Designing a minibinder for a Corallococcus integron gene cassette protein

The starting design is a 92-residue minibinder whose strands lie against the target, an integron gene cassette protein from Corallococcus, or possibly one domain of it. Nothing here has been made or assayed, so structures and binding outcomes alike are computed.

Target sequence: MAVYSVAHLGGEFEQGPLSDIFDKLWRELECSDGEHQTVSVKHETEWCLSLYPSGRLVWENVEEDVAPRHMMGVSRETVMALWTALSEGNLSLIDQQPWGSGYGRDVIVIRDGQDAQ

Starting design: SLEEAIIAALREEAKINKNLIFKIEKEGDKILVEAYDKKKKERVLNIAIEDSPEKRESEIKKLIEELKKAGVSDKTLELLKKKLINLGISLQ

Modelled complex:
């Protein structure tokens, strides 16, 4: 049993375990208000799977300066499986996915007075 | 450009605020801005603003308010406003 948290589309934060939460996150994104663009699940090690409306799924550590990875056009079934794996601490299953390098877009990351791509 | 002004202002914020990590990307007519708070261990900003002549002013006002809520300094917010005025964007 792993400790994880979720970030809702509107910014609300909740710690797991939570019933039916991944379906709720998916539905929030489907019904996006146009002002908020992503939902995510984050493991206690700060490894995070963030989902965008385009079906872009980003696999990154939110605190460590390590290269992000992404997949495009990811199905609901795949997202549910990977969020479930993350909630169970099965990071190796997630690492084995056919990730592309980077965010999949030109993203500027700003930390400590520096940016990274 | 609007996204360049946002990036420049947030680079200055990062020099005085080691707690926030920002992400900025442009997607079509939208600029996505995210912020992660290292102390809270949570995302404190997740906003998309539309960069169109009709909506730009109201969208920027929303961004400034959300940045303030996320903990961005008033100094940075004033710098952003100055950069936007230099781009010809009214913030009245």
């Amino acid at each position: 049993m792993a400790v994880y948290s979720v970030a809702h589309l509107g910014g609300e934060f909740e710690q797991g375990p939570l019933s039916d939460i991944f379906d709720k996150l998916w539905r929030e994104l489907e019904c996006s208000d146009g002002e908020h663009q992503t939902v995510s699940v984050k493991h206690e090690t700060e490894w995070c799977l963030s989902l965008y409306p385009s079906g872009r799924l980003v696999w990154e550590n939110v605190e460590e300066d390590v290269a992000p990875r992404h997949m495009m056009g990811v199905s609901r079934e795949t997202v549910m499986a990977l969020w479930t794996a993350l909630s169970e601490g099965n990071l190796s299953l997630i690492d084995q996915q056919p990730w592309g390098s980077g965010y999949g877009r030109d993203v500027i990351v700003i930390r400590d007075g520096q940016d990274a791509q | 450009s609007l996204e360049e002004a946002i990036i420049a202002a947030l680079r200055e914020e990062a020099k005085i605020n080691k707690n926030l990590i920002f992400k900025i990307e442009k997607e079509g007519d939208k600029i996505l801005v995210e912020a992660y708070d290292k102390k809270k261990k949570e995302r404190v900003l997740n906003i998309a603003i539309e960069d169109s002549p009709e909506k730009r002013e109201s969208e920027i006002k929303k961004l400034i308010e959300e940045l303030k809520k996320a903990g961005v300094s008033d100094k940075t917010l004033e710098l952003l406003k100055k950069k936007l005025i230099n781009l010809g964007i009214s913030l009245q």

On the binder's first strand, Phe22 and Ile24 pair backbone to backbone with target Ile110 and Ile108, while Lys23, Glu25 and Glu27 meet opposite charges on the target. The second strand lies against target Gln37, Tyr52 and Glu63. The third runs along the target loop from Glu35 to Thr38 and also reaches target Glu46 and Glu63.

All mutations are in the binder. Each variant is built on and compared with the reference, the best design so far, and its mutations are kept only if it becomes the new reference.

Q: What would you expect p.Ile7Val + p.Ala9Lys + p.Ile24Val + p.Ile47Phe to do to binding, if anything?

A: Probably strengthen it, and this becomes the reference. On the third strand, Phe47 rests against target Glu35 and His36, where isoleucine only grazed Glu35. Val7 still meets target Ile108, Val24 keeps its backbone bond but leaves target Ile110, and Lys9 makes no lasting contact. The broad ring may help, though no mutation is isolated.

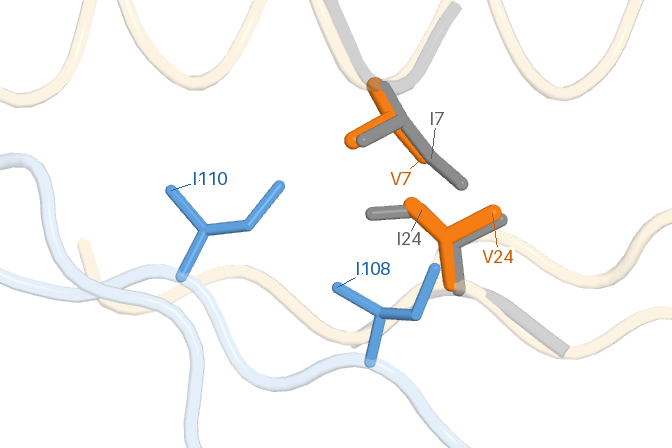
Close-up of p.Ile24Val and p.Ile7Val by target Ile108 and Ile110, with old side chains gray, new ones orange and target residues blue. In every panel, a dashed line is a polar contact in that particular model; the text follows the consensus of the predictions, so the two can differ.

Q: Should I expect p.Lys18Pro + p.Glu27Asp + p.Arg43Lys + p.Leu84Ala to boost binding?

A: No, expect little change, so the reference stays. Pro18, in a loop, touches target Asp112 without lysine's salt bridge. Lys43 stays against target Thr38 but lacks arginine's hydrogen bonds to the target backbone. Asp27 preserves the salt bridge to target Arg105, and position 84 makes no steady contact. The lost bonds seem dispensable in this combination.

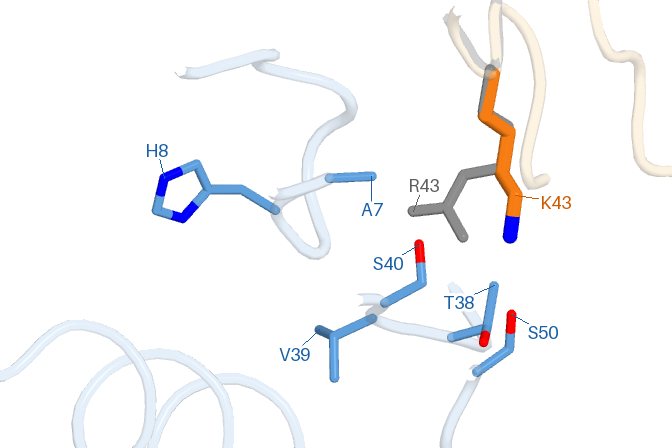
Close-up of p.Arg43Lys near target His8, Thr38 and Ser40.

Q: Would the p.Leu45Ala variant bind better or worse than the reference?

A: Worse, by prediction. Neither side chain at this third-strand position steadily touches the target, yet Phe47 loses target Glu35 and His36, and Leu32 loses target Tyr52. Leucine may support the binder's fold and so position its neighbors.

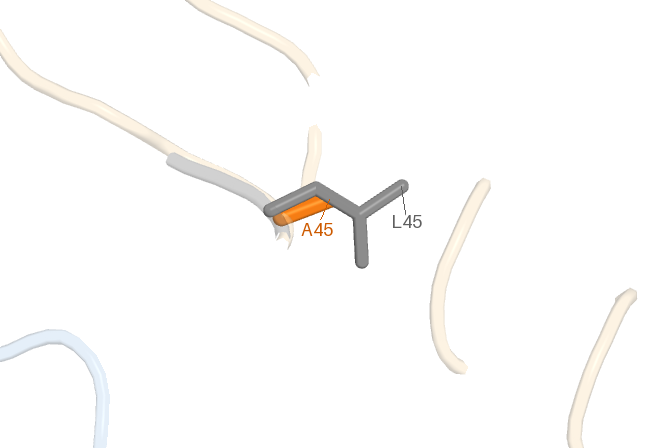
Close-up of p.Leu45Ala, with no target residue near enough to draw.

Q: Tell me whether p.Lys26Leu + p.Leu32Trp gains or loses affinity.

A: It is predicted to lose affinity. On the second strand, Trp32 keeps target Gln37 but trades Tyr52 for target His36, which Phe47 no longer touches. Position 26 only brushes target Asp106 either way. The bulky indole may crowd out Phe47, although the mutations are not separated.

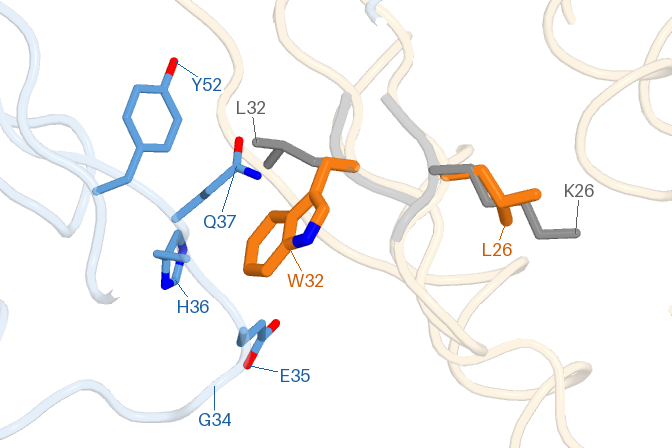
Close-up of p.Leu32Trp and p.Lys26Leu with target His36, Gln37 and Tyr52.

Q: Does p.Glu3Lys compromise recognition of the target?

A: Yes, severely in the model, which finds no reliable bound arrangement. Glu3, in the first helix, only skims target Ile108, so its contacts do not explain why reversing its charge costs so much.

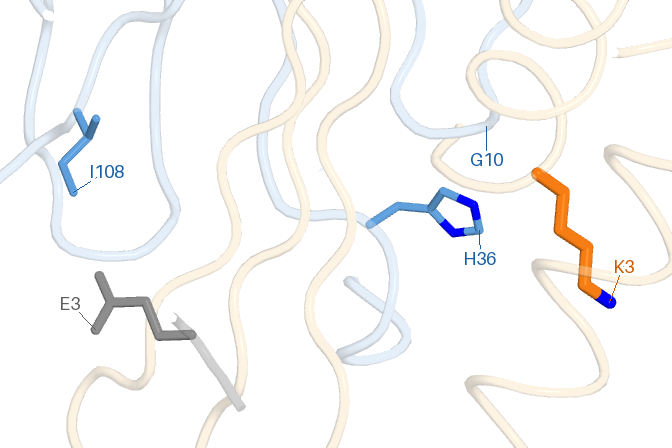
The p.Glu3Lys variant laid onto the reference pose, near target Gly10, His36 and Ile108.

Q: What would you expect from p.Leu20Phe + p.Ile21Tyr + p.Glu42Ile + p.Arg43Ala?

A: Probably much weaker binding, with no dependable placement on the target. In the reference, Leu20 grazes target Ile110, Ile21 meets target Arg111, Glu42 meets target Phe13, and Arg43 bonds to the target backbone. Larger rings might disturb the first strand while alanine strips contacts from the third, but the blame cannot be divided.

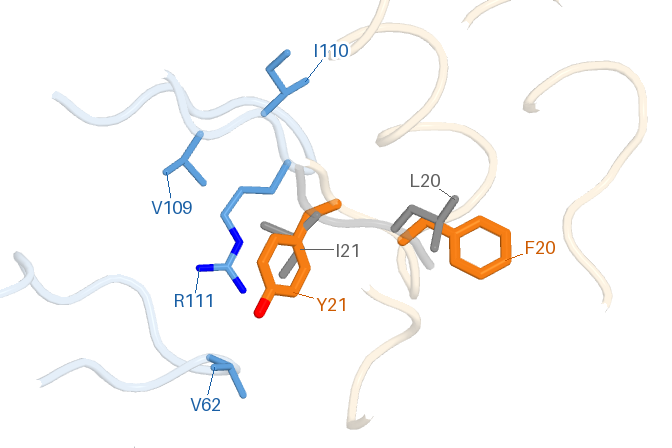
Close-up of p.Ile21Tyr and p.Leu20Phe beside target Val109, Ile110 and Arg111.

Q: Should I expect p.Lys41Glu to boost binding?

A: No, expect a decline. Lys41, on the third strand, forms salt bridges with target Glu46 and Glu63. Glutamate keeps the backbone bond to target Lys42, but loses the bridges and brings a negative charge close to Glu46. This acidic patch appears to want a positive partner.

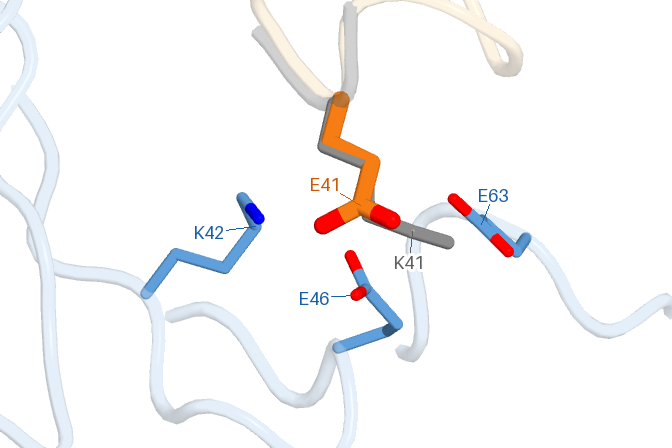
Close-up of p.Lys41Glu with target Lys42, Glu46 and Glu63.

Q: Would p.Val7Met + p.Phe22Tyr + p.Lys23Ser + p.Phe47Met bind better or worse than the reference?

A: Far worse, the model suggests, and no convincing complex emerges. Serine is too short and uncharged to replace Lys23's salt bridge to target Glu60 and its packing along target Tyr103 and Val107. The side chains meeting target Ile108, Ile110 and His36 change too, so the cause remains open.

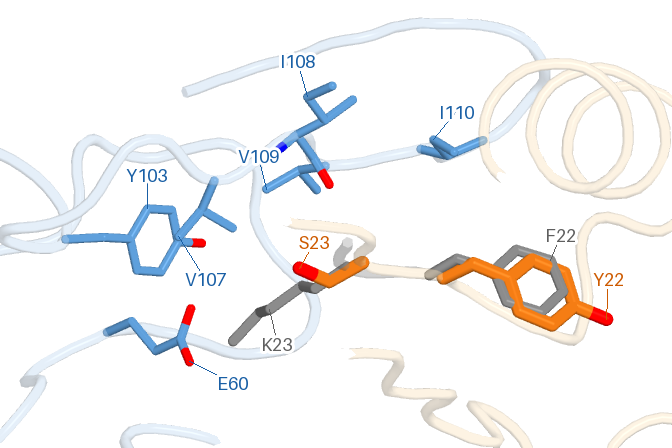
The variant with p.Lys23Ser and p.Phe22Tyr laid onto the reference pose, near target Glu60, Tyr103 and Ile110.

Q: Tell me whether p.Val7Trp + p.Lys18Tyr gains or loses affinity.

A: It loses heavily in predicted affinity and has no trustworthy pose. Tyrosine cannot keep Lys18's salt bridge to target Asp112, but an earlier variant managed without it. That casts suspicion on bulk, either tyrosine's or that of tryptophan where valine sat against target Ile108.

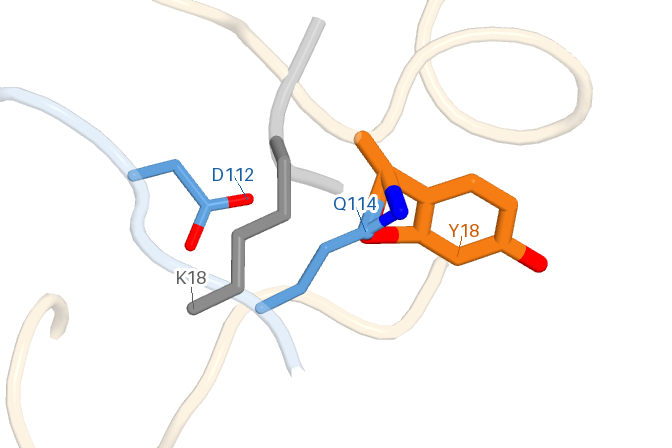
Close-up of p.Lys18Tyr near target Asp112 and Gln114.

Q: Does p.Val24Asn compromise recognition?

A: Yes, predicted recognition suffers. The backbone bond to target Ile108 survives, but farther away Leu32 loses target Tyr52 and Phe47 loses target His36. Asparagine is polar and suits strands less well than valine or isoleucine, so it may unsettle the sheet.

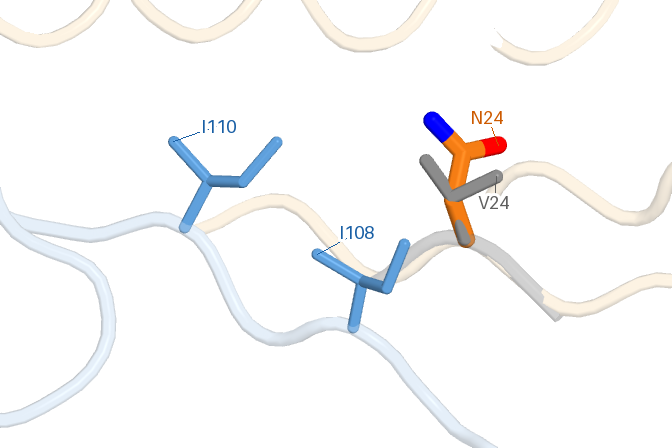
Close-up of p.Val24Asn beside target Ile108 and Ile110.

Q: What would you expect p.Glu42Arg to do to binding?

A: Probably strengthen it, and the mutation is carried into a new reference. Both side chains lie against target Phe13 from the third strand, and binder Glu34 now packs against target Tyr52 as well as hydrogen bonding to it. Arginine's flat, positive end may suit an aromatic ring better than a carboxylate does, though the contacts alone do not establish that.

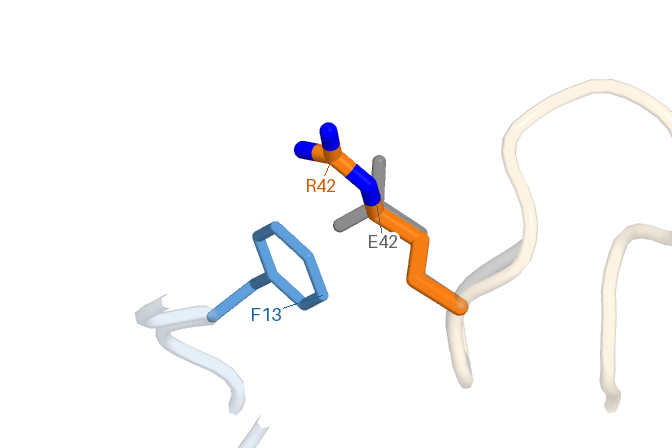
Close-up of p.Glu42Arg against target Phe13.

Q: Should I expect p.Val7Ile + p.Glu27Asp + p.Arg43Gln + p.Phe47Arg to boost binding?

A: No, expect about the same, leaving the reference unchanged. Ile7 and Asp27 keep their predecessors' contacts, while Gln43 mostly withdraws from target Thr38. Arg47 exchanges the ring's packing for a salt bridge to target Glu35. That gain may offset losses, including Lys41's bridge to target Glu63.

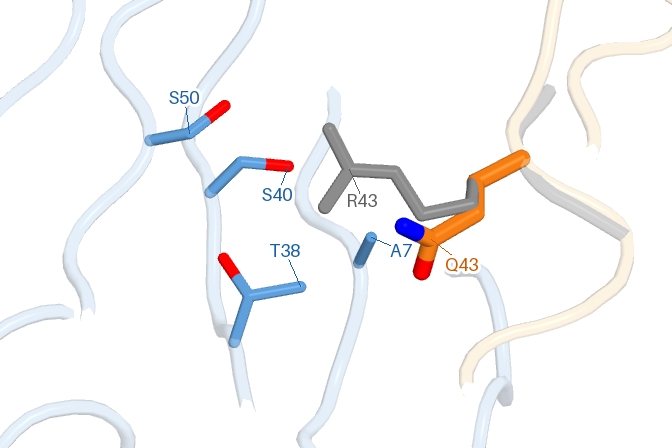
Close-up of p.Arg43Gln near target Ala7, Thr38 and Ser40.

Q: Would p.Leu32Gln + p.Lys41Ala + p.Asn46Leu + p.Ala48Val bind better or worse than the reference?

A: Much worse, according to the prediction. Leu46 cannot make asparagine's hydrogen bonds to the backbone of target Leu9, Gln37 and Thr38. Ala41 gives up the bridges to target Glu46 and Glu63, Val48 loses the backbone pairing with target Glu35, and Gln32 leaves target Gln37. The third strand's polar attachments largely disappear together, which plausibly explains the drop.

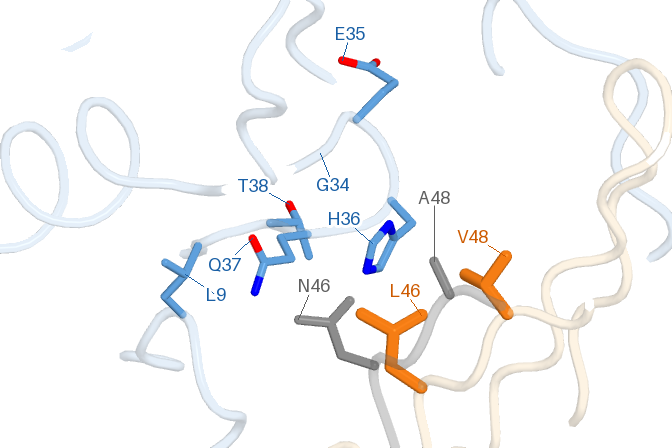
Close-up of p.Asn46Leu and p.Ala48Val with target Leu9 and the loop from Gly34 to Thr38.

Q: Tell me whether p.Arg11Val + p.Glu27Tyr + p.Glu34Tyr + p.Asn46Ile gains or loses affinity.

A: Its computed affinity falls sharply, and its position on the target is uncertain. The mutations remove the charge that pairs with target Arg105, the carboxylate bonded to target Tyr52 and the amide that holds the target backbone, and shorten a side chain meeting target Ile110. Any of these could contribute.

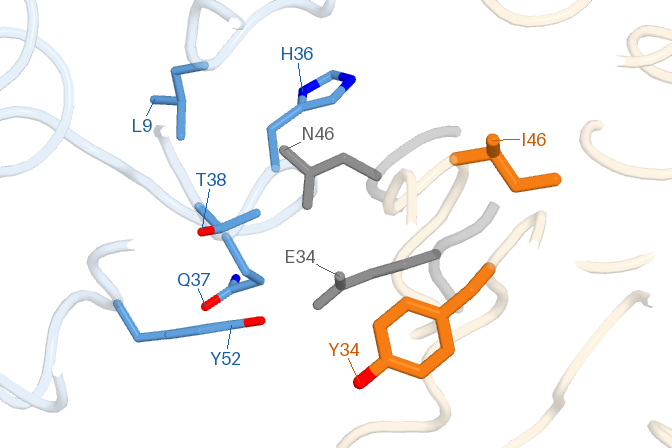
The variant with p.Asn46Ile and p.Glu34Tyr laid onto the reference pose, near target Gln37, Thr38 and Tyr52.

Q: Does p.Lys23Arg + p.Phe47Tyr compromise recognition?

A: Yes, predicted recognition is badly compromised. Arg23 keeps the bridge to target Glu60, adds a hydrogen bond to target Tyr103 and reaches target Val109. However, Tyr47 loses target His36, Lys41 loses its salt bridges, and Tyr36 loses its bond to target Glu46. Even these conservative changes may shift the binder enough to outweigh local gains.

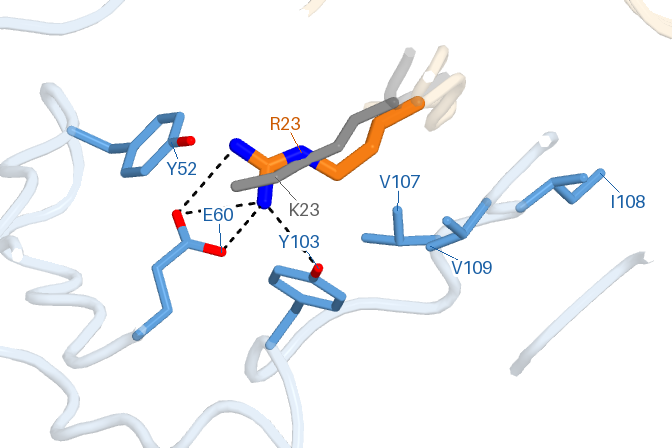
Close-up of p.Lys23Arg with target Glu60, Tyr103, Val107 and Val109.

Q: What would you expect p.Lys23Glu + p.Lys41Gln to do to binding?

A: Probably weaken it greatly, as no credible complex is found. Both lysines pair with target glutamates in the reference. Glu23 would face the like charge of target Glu60, and neutral Gln41 cannot form salt bridges with target Glu46 and Glu63. Lost charge pairing is a likely explanation.

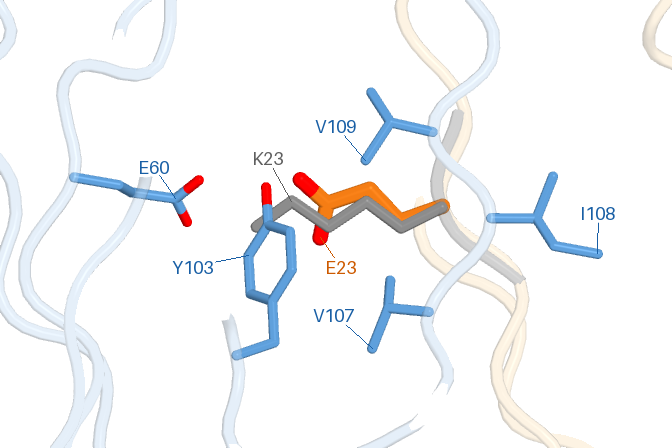
The variant with p.Lys23Glu laid onto the reference pose, near target Glu60, Tyr103 and Val107.

Q: Should I expect p.Lys23Tyr + p.Val24Phe to boost binding?

A: No, expect a steep decline. The new rings spread over the target, Tyr23 on Tyr103, Val107 and Val109, and Phe24 on Ile108 and Ile110. But the salt bridge to target Glu60 goes, as do Arg11's contact with target Ile110 and Lys41's bridge to target Glu63. Extra greasy surface apparently cannot make up for these.

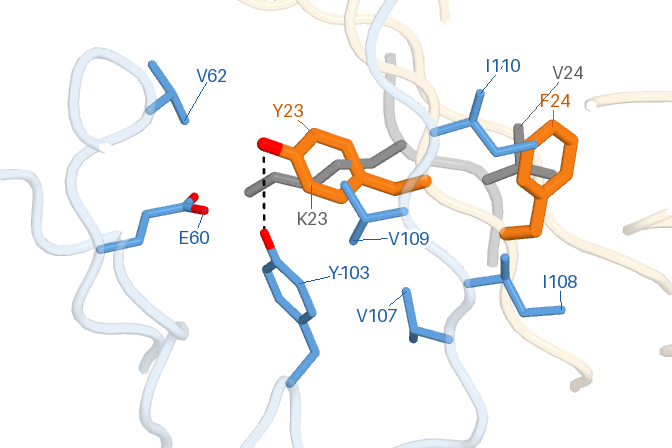
Close-up of p.Lys23Tyr and p.Val24Phe with target Glu60, Tyr103, Ile108 and Ile110.

Q: Would p.Lys18Pro + p.Lys30Glu bind better or worse than the reference?

A: Better, by prediction, and it becomes the reference. On the second strand, Glu30 hydrogen bonds to target Gln37, which lysine hardly reached. Pro18 settles against target Asp112, and Ala48 gains packing on target Glu35. The new bond may help, as may a stiffer loop. Proline also appeared in an earlier, neutral variant, but neither mutation is tested alone.

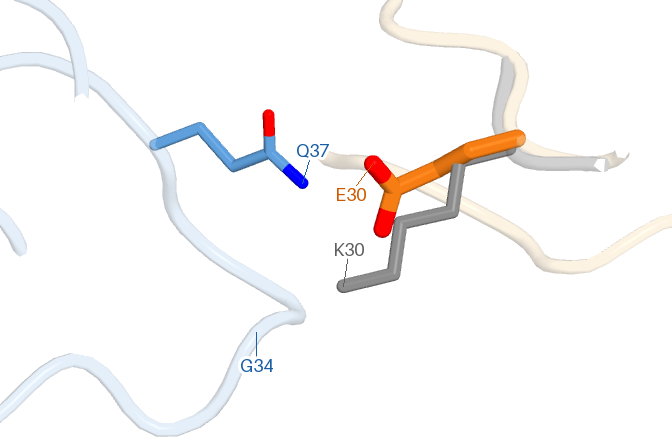
Close-up of p.Lys30Glu near target Gly34 and Gln37.

Q: Tell me whether p.Asn46Leu gains or loses affinity.

A: It is predicted to lose a great deal. Leucine rests against target Gln37 and Thr38, but the hydrogen bonds to their backbone and that of target Leu9 vanish. Binder Leu32 also loses its hold on target Gln37 and Tyr52. With size roughly preserved, asparagine's amide appears to be what matters.

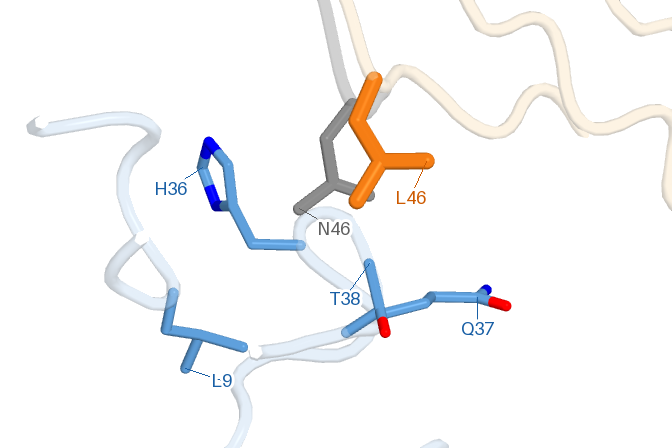
Close-up of p.Asn46Leu with target Leu9, His36, Gln37 and Thr38.

The best design overall carries p.Ile7Val + p.Ala9Lys + p.Lys18Pro + p.Ile24Val + p.Lys30Glu + p.Glu42Arg + p.Ile47Phe. It is predicted to bind far better than the start, with a confidently modelled interface.

Final design: SLEEAIVAKLREEAKINPNLIFKVEKEGDEILVEAYDKKKKRRVLNFAIEDSPEKRESEIKKLIEELKKAGVSDKTLELLKKKLINLGISLQ

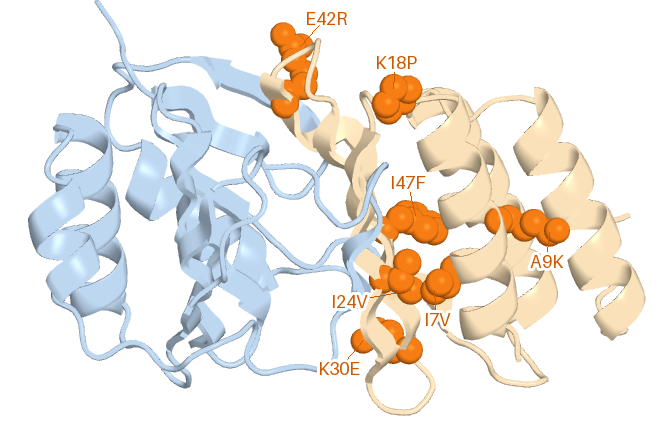
The whole final complex, with the target pale blue, the binder pale orange and side chains that differ from the start as orange spheres.

The predictions favor a binder that pairs its first strand with target Ile108 and Ile110 and its third with target Glu35. Single mutations give the clearest guidance: asparagine at 46 to bond with the target backbone, lysine at 41 for target Glu46 and Glu63, arginine at 42 against target Phe13, and valine rather than asparagine at 24. Glu3 and Leu45 are worth keeping despite little direct contact.

Evidence from combined mutations favors lysine at 23 for target Glu60, an acid at 27 for target Arg105, glutamate at 30 for target Gln37, proline at 18, and moderate aliphatic side chains at 7 and 32. Phenylalanine suits 47, where arginine is also tolerated in combination, and 43 allows some polar alternatives. Glu25, Glu34 and Tyr36 complete the polar network, meeting target Arg56, Tyr52 and the Glu46–Glu63 patch respectively. The predictions discourage acids facing that patch, bulky rings added at 7, 23, 24 or 32, and trading Asn46's hydrogen bonds for hydrophobic contact.